The surface that the binder covered on its target, a minor tail protein, stretched from exposed strands, across loops rich in nonpolar side chains, to two helical segments. Every outcome here was a prediction, drawn from computed structures of the two proteins together rather than from measurement.

The target sequence was: MKFSGDYLYRARVVAYPEGSHHDVDYGGEIHTEPVPGWRPPGWRPEGNYIDIMNTDEFVWPVTNQVYASRTTAKKRADLLESFGATAVVERSSRIEWPEEAAS

The starting design, a 78-residue minibinder, was: DEEEEEEIRDYLEDILASFQNAVARAIRIYLFYRRRGEDGDDDDEEVEQFVLRYIRAALQDFATKLRNLLEYIQRRRQ

Co-folded model of the target and the binder:
Amino acid sequence: MKFSGDYLYRARVVAYPEGSHHDVDYGGEIHTEPVPGWRPPGWRPEGNYIDIMNTDEFVWPVTNQVYASRTTAKKRADLLESFGATAVVERSSRIEWPEEAAS
Amino acid sequence: DEEEEEEIRDYLEDILASFQNAVARAIRIYLFYRRRGEDGDDDDEEVEQFVLRYIRAALQDFATKLRNLLEYIQRRRQ
Repeated sequence: MKFSGDYLYRARVVAYPEGSHHDVDYGGEIHTEPVPGWRPPGWRPEGNYIDIMNTDEFVWPVTNQVYASRTTAKKRADLLESFGATAVVERSSRIEWPEEAAS
Repeated sequence: DEEEEEEIRDYLEDILASFQNAVARAIRIYLFYRRRGEDGDDDDEEVEQFVLRYIRAALQDFATKLRNLLEYIQRRRQ
């Protein structure tokens, strides 16, 4: 089923795999960051990955990007889950334009 | 072709994620040292230069990855 125009979608990570992230203290402000050198079990850089990314290290895909298509958000969630995360697709509240909301 | 477009999008998002992570870390490092160096400590020049070098390296890495991706796209379309 396609949704057009009224909603936005995003992939949100509910949980990362154990051991993939750690807390780092920056002067009393604690941030959760990926553990350097961690990679999903069995993951290897594919042939083009090293040529493009200039590294053999794993980088988590970006999250919280907003898409007009639920299918695109679902593909992002599936990608994150393929690396061991638990992810969900979220839908925004209905988008209202100023003139629509005033009527 | 749809497989090619998805592959390109995935690489671009990985490149963006790498850069965003580097910048966020640089900002956290700067704020940490600035906080410790308040009140009469003027040895901050070394910290500022370190952070600036870090940011410059992150920008250069980002540009390199983008160039590599563009070259990959061009090779695929010949």

The binder's first helix ran the length of the site, while its second rested against target Ile52 and Met53. Each mutant was built on the baseline, the best design up to that point, and compared with it.

Tyr11Phe+Glu13Gln+Phe32Leu came out about level with the start in the prediction. The ring at binder position 11 traded target Met53 for Tyr49, and Leu32 kept target Tyr26 but lost Gly27. Gln13 gave up a hydrogen bond to target Tyr67 and a salt bridge to Arg76. Together these changes were tolerated, but the baseline stayed.

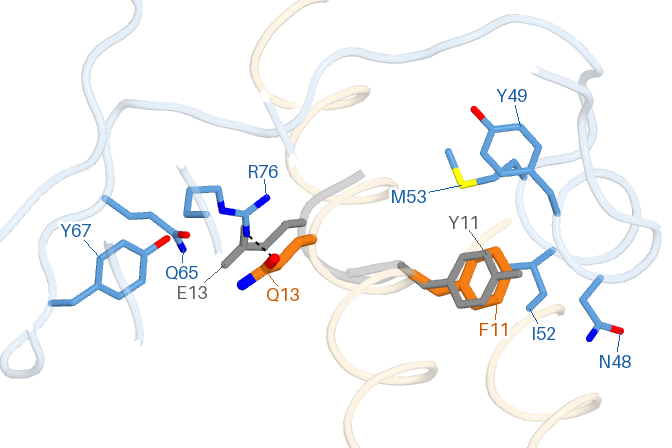
Tyr11Phe+Glu13Gln near target Tyr49, Met53, Tyr67 and Arg76, with old side chains gray, new ones orange and target residues blue. Here and below, any dashes link polar atoms that lie close in one sampled model; only those that persist from model to model count as bonds in the text.

Lys65Phe was a far poorer predicted binder. The lysine had lain against target Met53, and the phenylalanine could not be placed reliably. Perhaps a rigid ring did not fit where a flexible chain had.

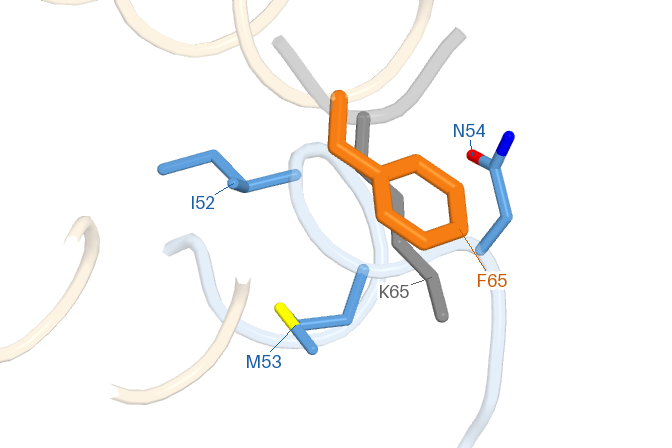
Lys65Phe beside target Ile52, Met53 and Asn54.

Glu13Gly made little difference in silico and was not kept. Glycine lost the bonds to target Tyr67 and Arg76 and only grazed Val62 and Gln65. Those bonds apparently added little, as can happen when water competes for polar groups.

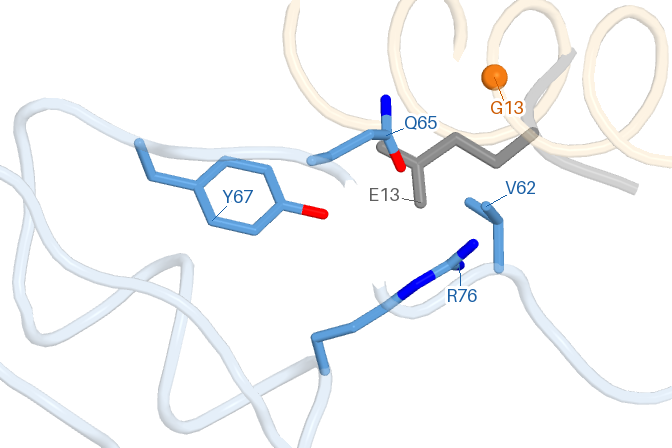
Glu13Gly near target Val62, Gln65, Tyr67 and Arg76.

Glu13Ala+Glu48Asn+Tyr72Trp underperformed the baseline in silico. Ala13 exchanged the glutamate's polar bonds for contact with target Gln65, and binder position 48 had no lasting contact in either form. Trp72, like the tyrosine, hydrogen-bonded to target Asn48 and leaned on Ile52. The contacts did not single out a culprit.

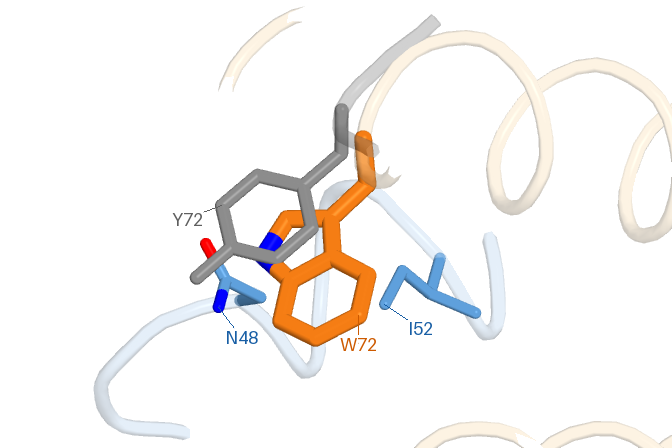
Tyr72Trp beside target Asn48 and Ile52.

With Lys65Met, the design was about as likely to bind, by the model, and the baseline held. Methionine lay against target Met53 just as lysine had, suggesting that a long, unbranched chain mattered more here than a positive charge.

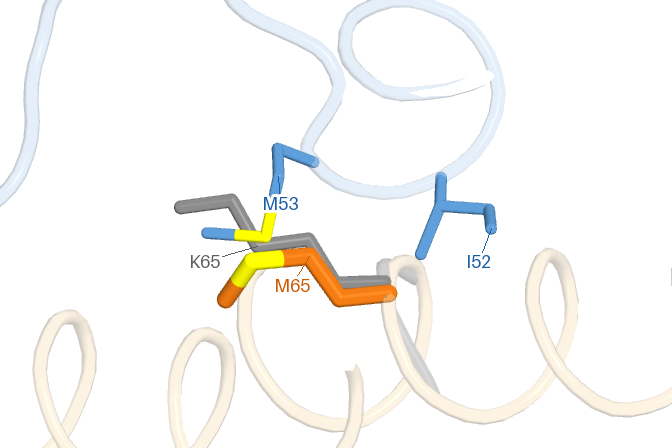
Lys65Met beside target Ile52 and Met53.

Lys65Leu came out behind in the prediction, and its placement was too uncertain to tell whether the contact with target Met53 survived. Leucine is nonpolar like methionine, but shorter and branched, so shape was the likelier problem.

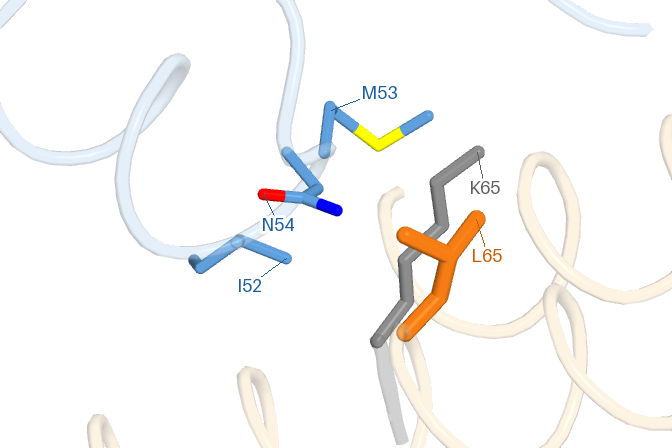
Lys65Leu near target Ile52, Met53 and Asn54.

Arg9Asp+Leu31Arg+Phe50Arg was a better predicted binder, and all three edits entered the baseline. Binder positions 9 and 50 made no persistent contact before or after. Arg31, unlike the leucine, just reached target Glu29, and binder Tyr11 gained a hydrogen bond to the backbone of target Asn48. A positive charge near the acidic strands may have helped, but no edit was tested alone.

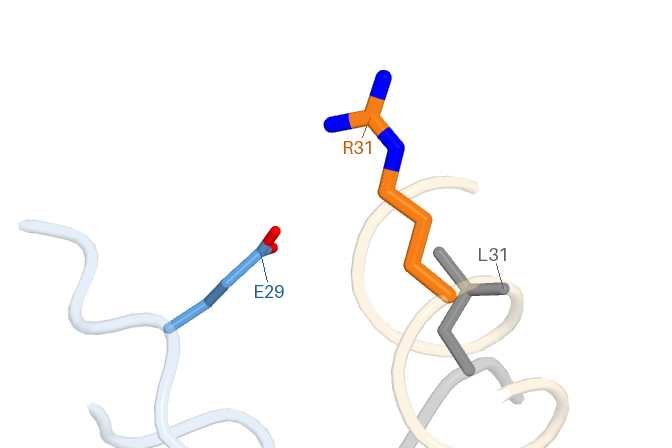
Leu31Arg with target Glu29.

Asp14Val came out far ahead in the prediction and was carried forward. The aspartate had touched only target Met53, whereas valine nestled against Met53, Val59 and Pro61. Binder Glu13 and Ala17 also settled onto target Val62 and Pro61, respectively, although binder Tyr11 lost its hold on target Asn48. Burying a carboxylate means stripping away its water, so a compact hydrocarbon probably suited this nonpolar patch much better.

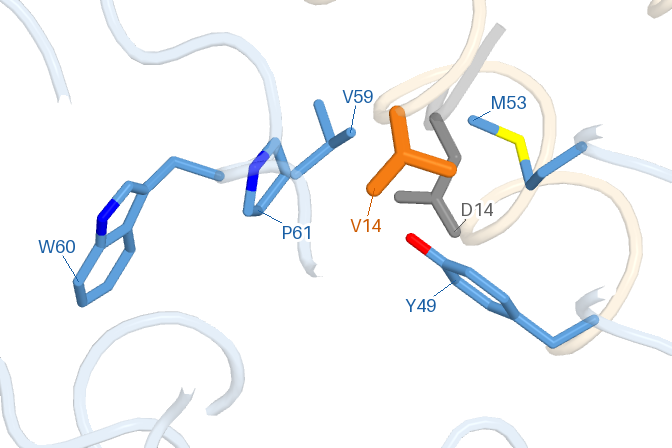
Asp14Val among target Tyr49, Met53, Val59, Trp60 and Pro61.

Lys65Trp was less likely to bind than this new baseline, by the model. Tryptophan kept the contact with target Met53 and added a hydrogen bond to its backbone. Despite some new packing elsewhere, binder Val14 and Ala17 lost target Pro61, and binder Glu13 no longer packed against target Val62. The bulky ring may have levered the first helix off that loop.

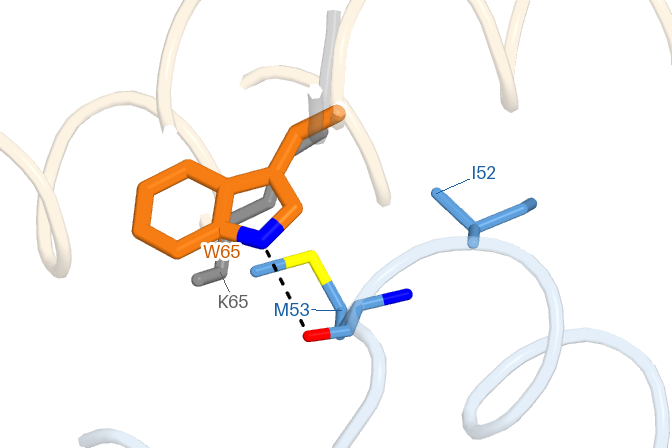
Lys65Trp beside target Ile52 and Met53.

Tyr72Phe left the prediction essentially unchanged and was set aside. Both rings covered target Asn48 and Ile52, which suggested that the hydroxyl was dispensable.

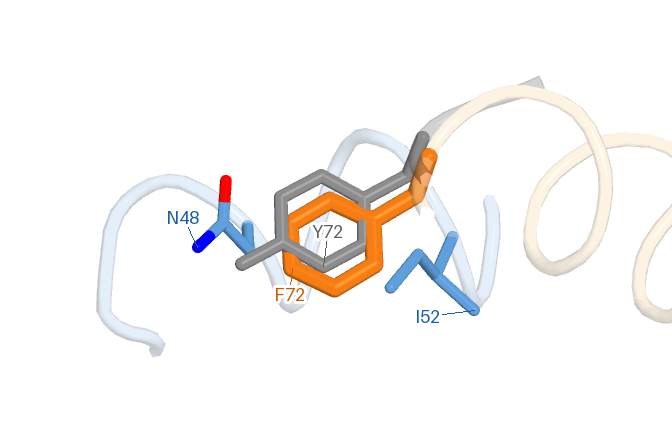
Tyr72Phe beside target Asn48 and Ile52.

Arg28Ser+Phe32Ile+Asn68Tyr underperformed by a wide margin in silico. Binder Arg28 had lain across target Tyr26, hydrogen-bonded to His31 and paired with Glu33, while serine merely brushed His31. Ile32 still met the target's strands. Tyr68 stayed against target Asp51 and Ile52 but lost the asparagine's hydrogen bonds to their backbone. Either set of lost bonds could have mattered, and the combination left the blame undivided.

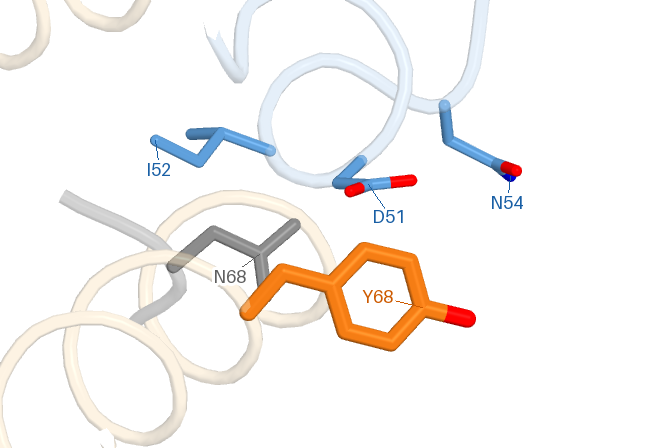
Asn68Tyr near target Asp51, Ile52 and Asn54.

Phe32Val roughly matched the baseline in silico and did not replace it. Valine retained the contacts with target Tyr26 and Gly27, so this end of the interface did not seem to need an aromatic ring from the binder.

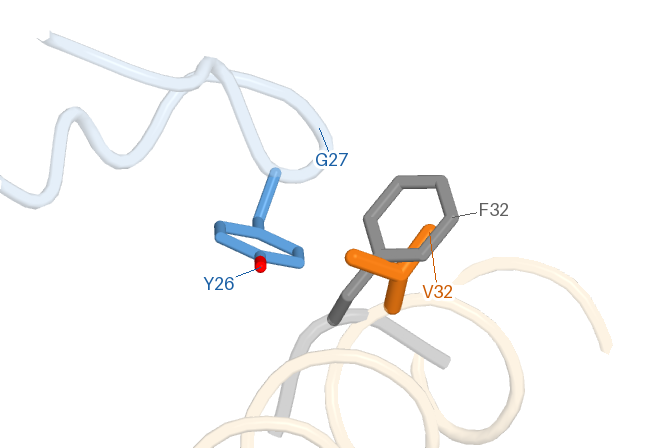
Phe32Val beside target Tyr26 and Gly27.

Glu6Asn was neither a better nor a poorer predicted binder, and the glutamate stayed. Both side chains only skimmed target Lys75. Binder Glu2 picked up a salt bridge to that lysine, possibly making up for the removed charge.

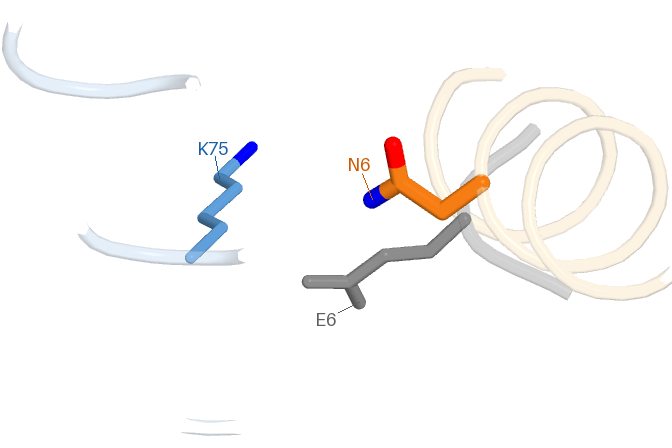
Glu6Asn with target Lys75.

Asn68Glu made the design far less likely to bind, by the model. Glutamate still touched target Ile52, but the hydrogen bonds to the backbone of Asp51 and Ile52 disappeared. An asparagine amide can donate hydrogen bonds to backbone carbonyls, which a carboxylate repels. The tyrosine tried earlier had lost the same bonds, consistent with a need for a short, well-placed donor.

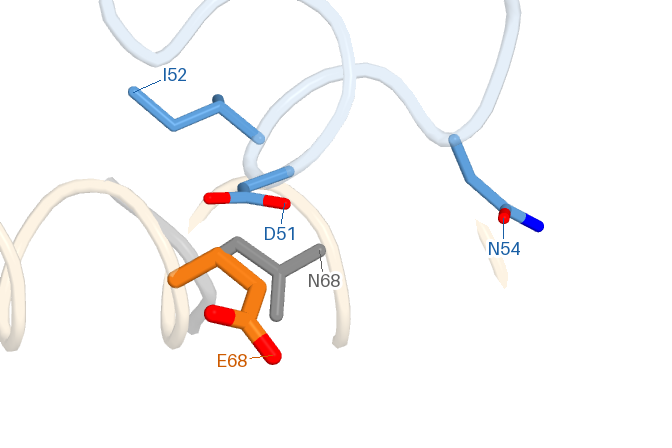
Asn68Glu near target Asp51, Ile52 and Asn54.

Asp10Tyr outperformed the baseline in silico and was adopted. The aspartate had paired with target Arg76 in the starting design, but by now had only a glancing contact with Leu79. Tyrosine spread across target Tyr49, Leu79 and Phe83, and binder Glu2 gained a salt bridge to target Lys75. As at binder position 14, the benefit probably came from covering nonpolar surface that an aspartate served poorly.

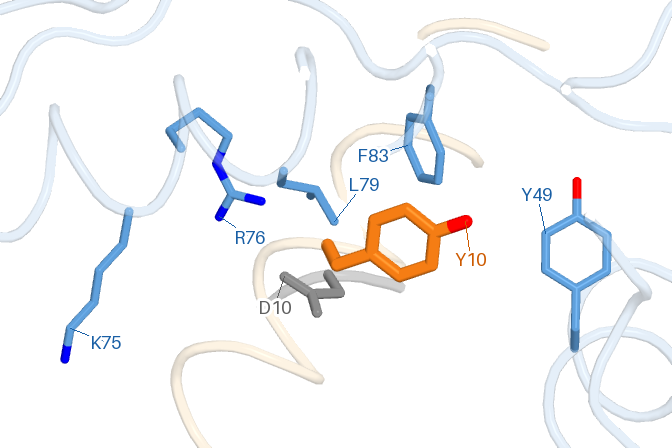
Asp10Tyr among target Tyr49, Lys75, Arg76, Leu79 and Phe83.

Glu13Ala, this time alone, ran about even in the prediction and was not retained. Alanine lost the bonds to target Tyr67 and Arg76 but kept contact with Pro61 and a backbone-to-backbone hydrogen bond with Val62. Binder Asp9 took up contacts with target Tyr67 and Arg76, which may have compensated.

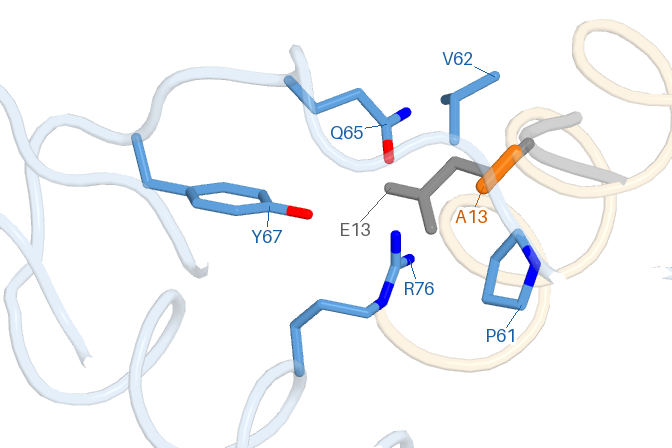
Glu13Ala near target Pro61, Val62, Gln65, Tyr67 and Arg76.

Ile15Tyr fell far behind in the prediction. Isoleucine had made faint contact with target Ile52 and Met53, and tyrosine did so with Met53 alone. So small a difference did not explain the result, though the larger ring might have disturbed the packing between the binder's own helices.

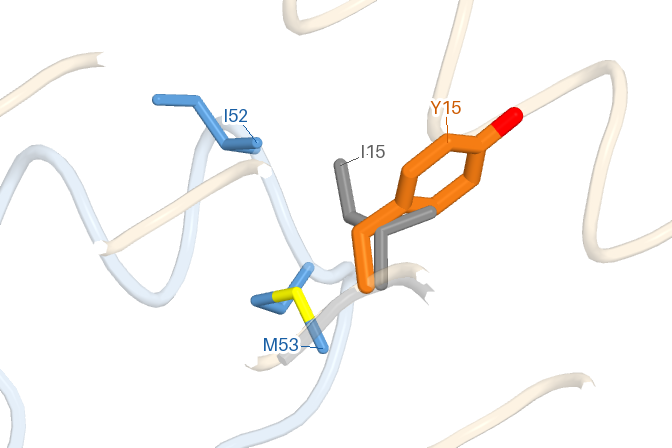
Ile15Tyr near target Ile52 and Met53.

The best design overall therefore carried Arg9Asp+Asp10Tyr+Asp14Val+Leu31Arg+Phe50Arg. It was a far better predicted binder than the start, and its interface was modelled with confidence.

Its sequence was: DEEEEEEIDYYLEVILASFQNAVARAIRIYRFYRRRGEDGDDDDEEVEQRVLRYIRAALQDFATKLRNLLEYIQRRRQ

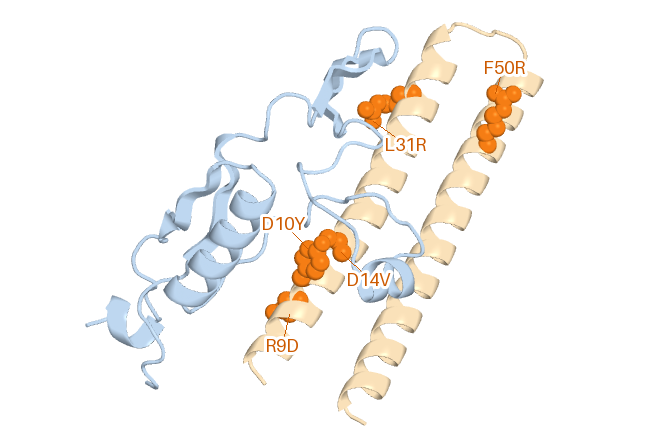
The whole final complex, with the target pale blue, the binder pale orange and the side chains that differ from the start as orange spheres.

What the predictions favored most was nonpolar coverage of the middle of the site: a compact valine at binder position 14 against target Met53, Val59 and Pro61, and an aromatic ring at binder position 10 against target Tyr49, Leu79 and Phe83. On the binder's second helix, they favored Asn68 for bonding to the backbone of target Asp51 and Ile52, an unbranched lysine or methionine at 65 over target Met53, and tyrosine or phenylalanine at 72. Binder Arg28, Arg31 and Arg35 complemented target Glu29 and Glu33 in the final model, although their separate contributions were never isolated.

Binder positions 6, 13 and 32 tolerated change, even when a salt bridge was lost at 13. The choices to avoid, by the model, were aspartate at binder positions 10 and 14, tyrosine at 15, branched or aromatic side chains at 65, and replacements at 68 that gave up the hydrogen bonds to the target's backbone.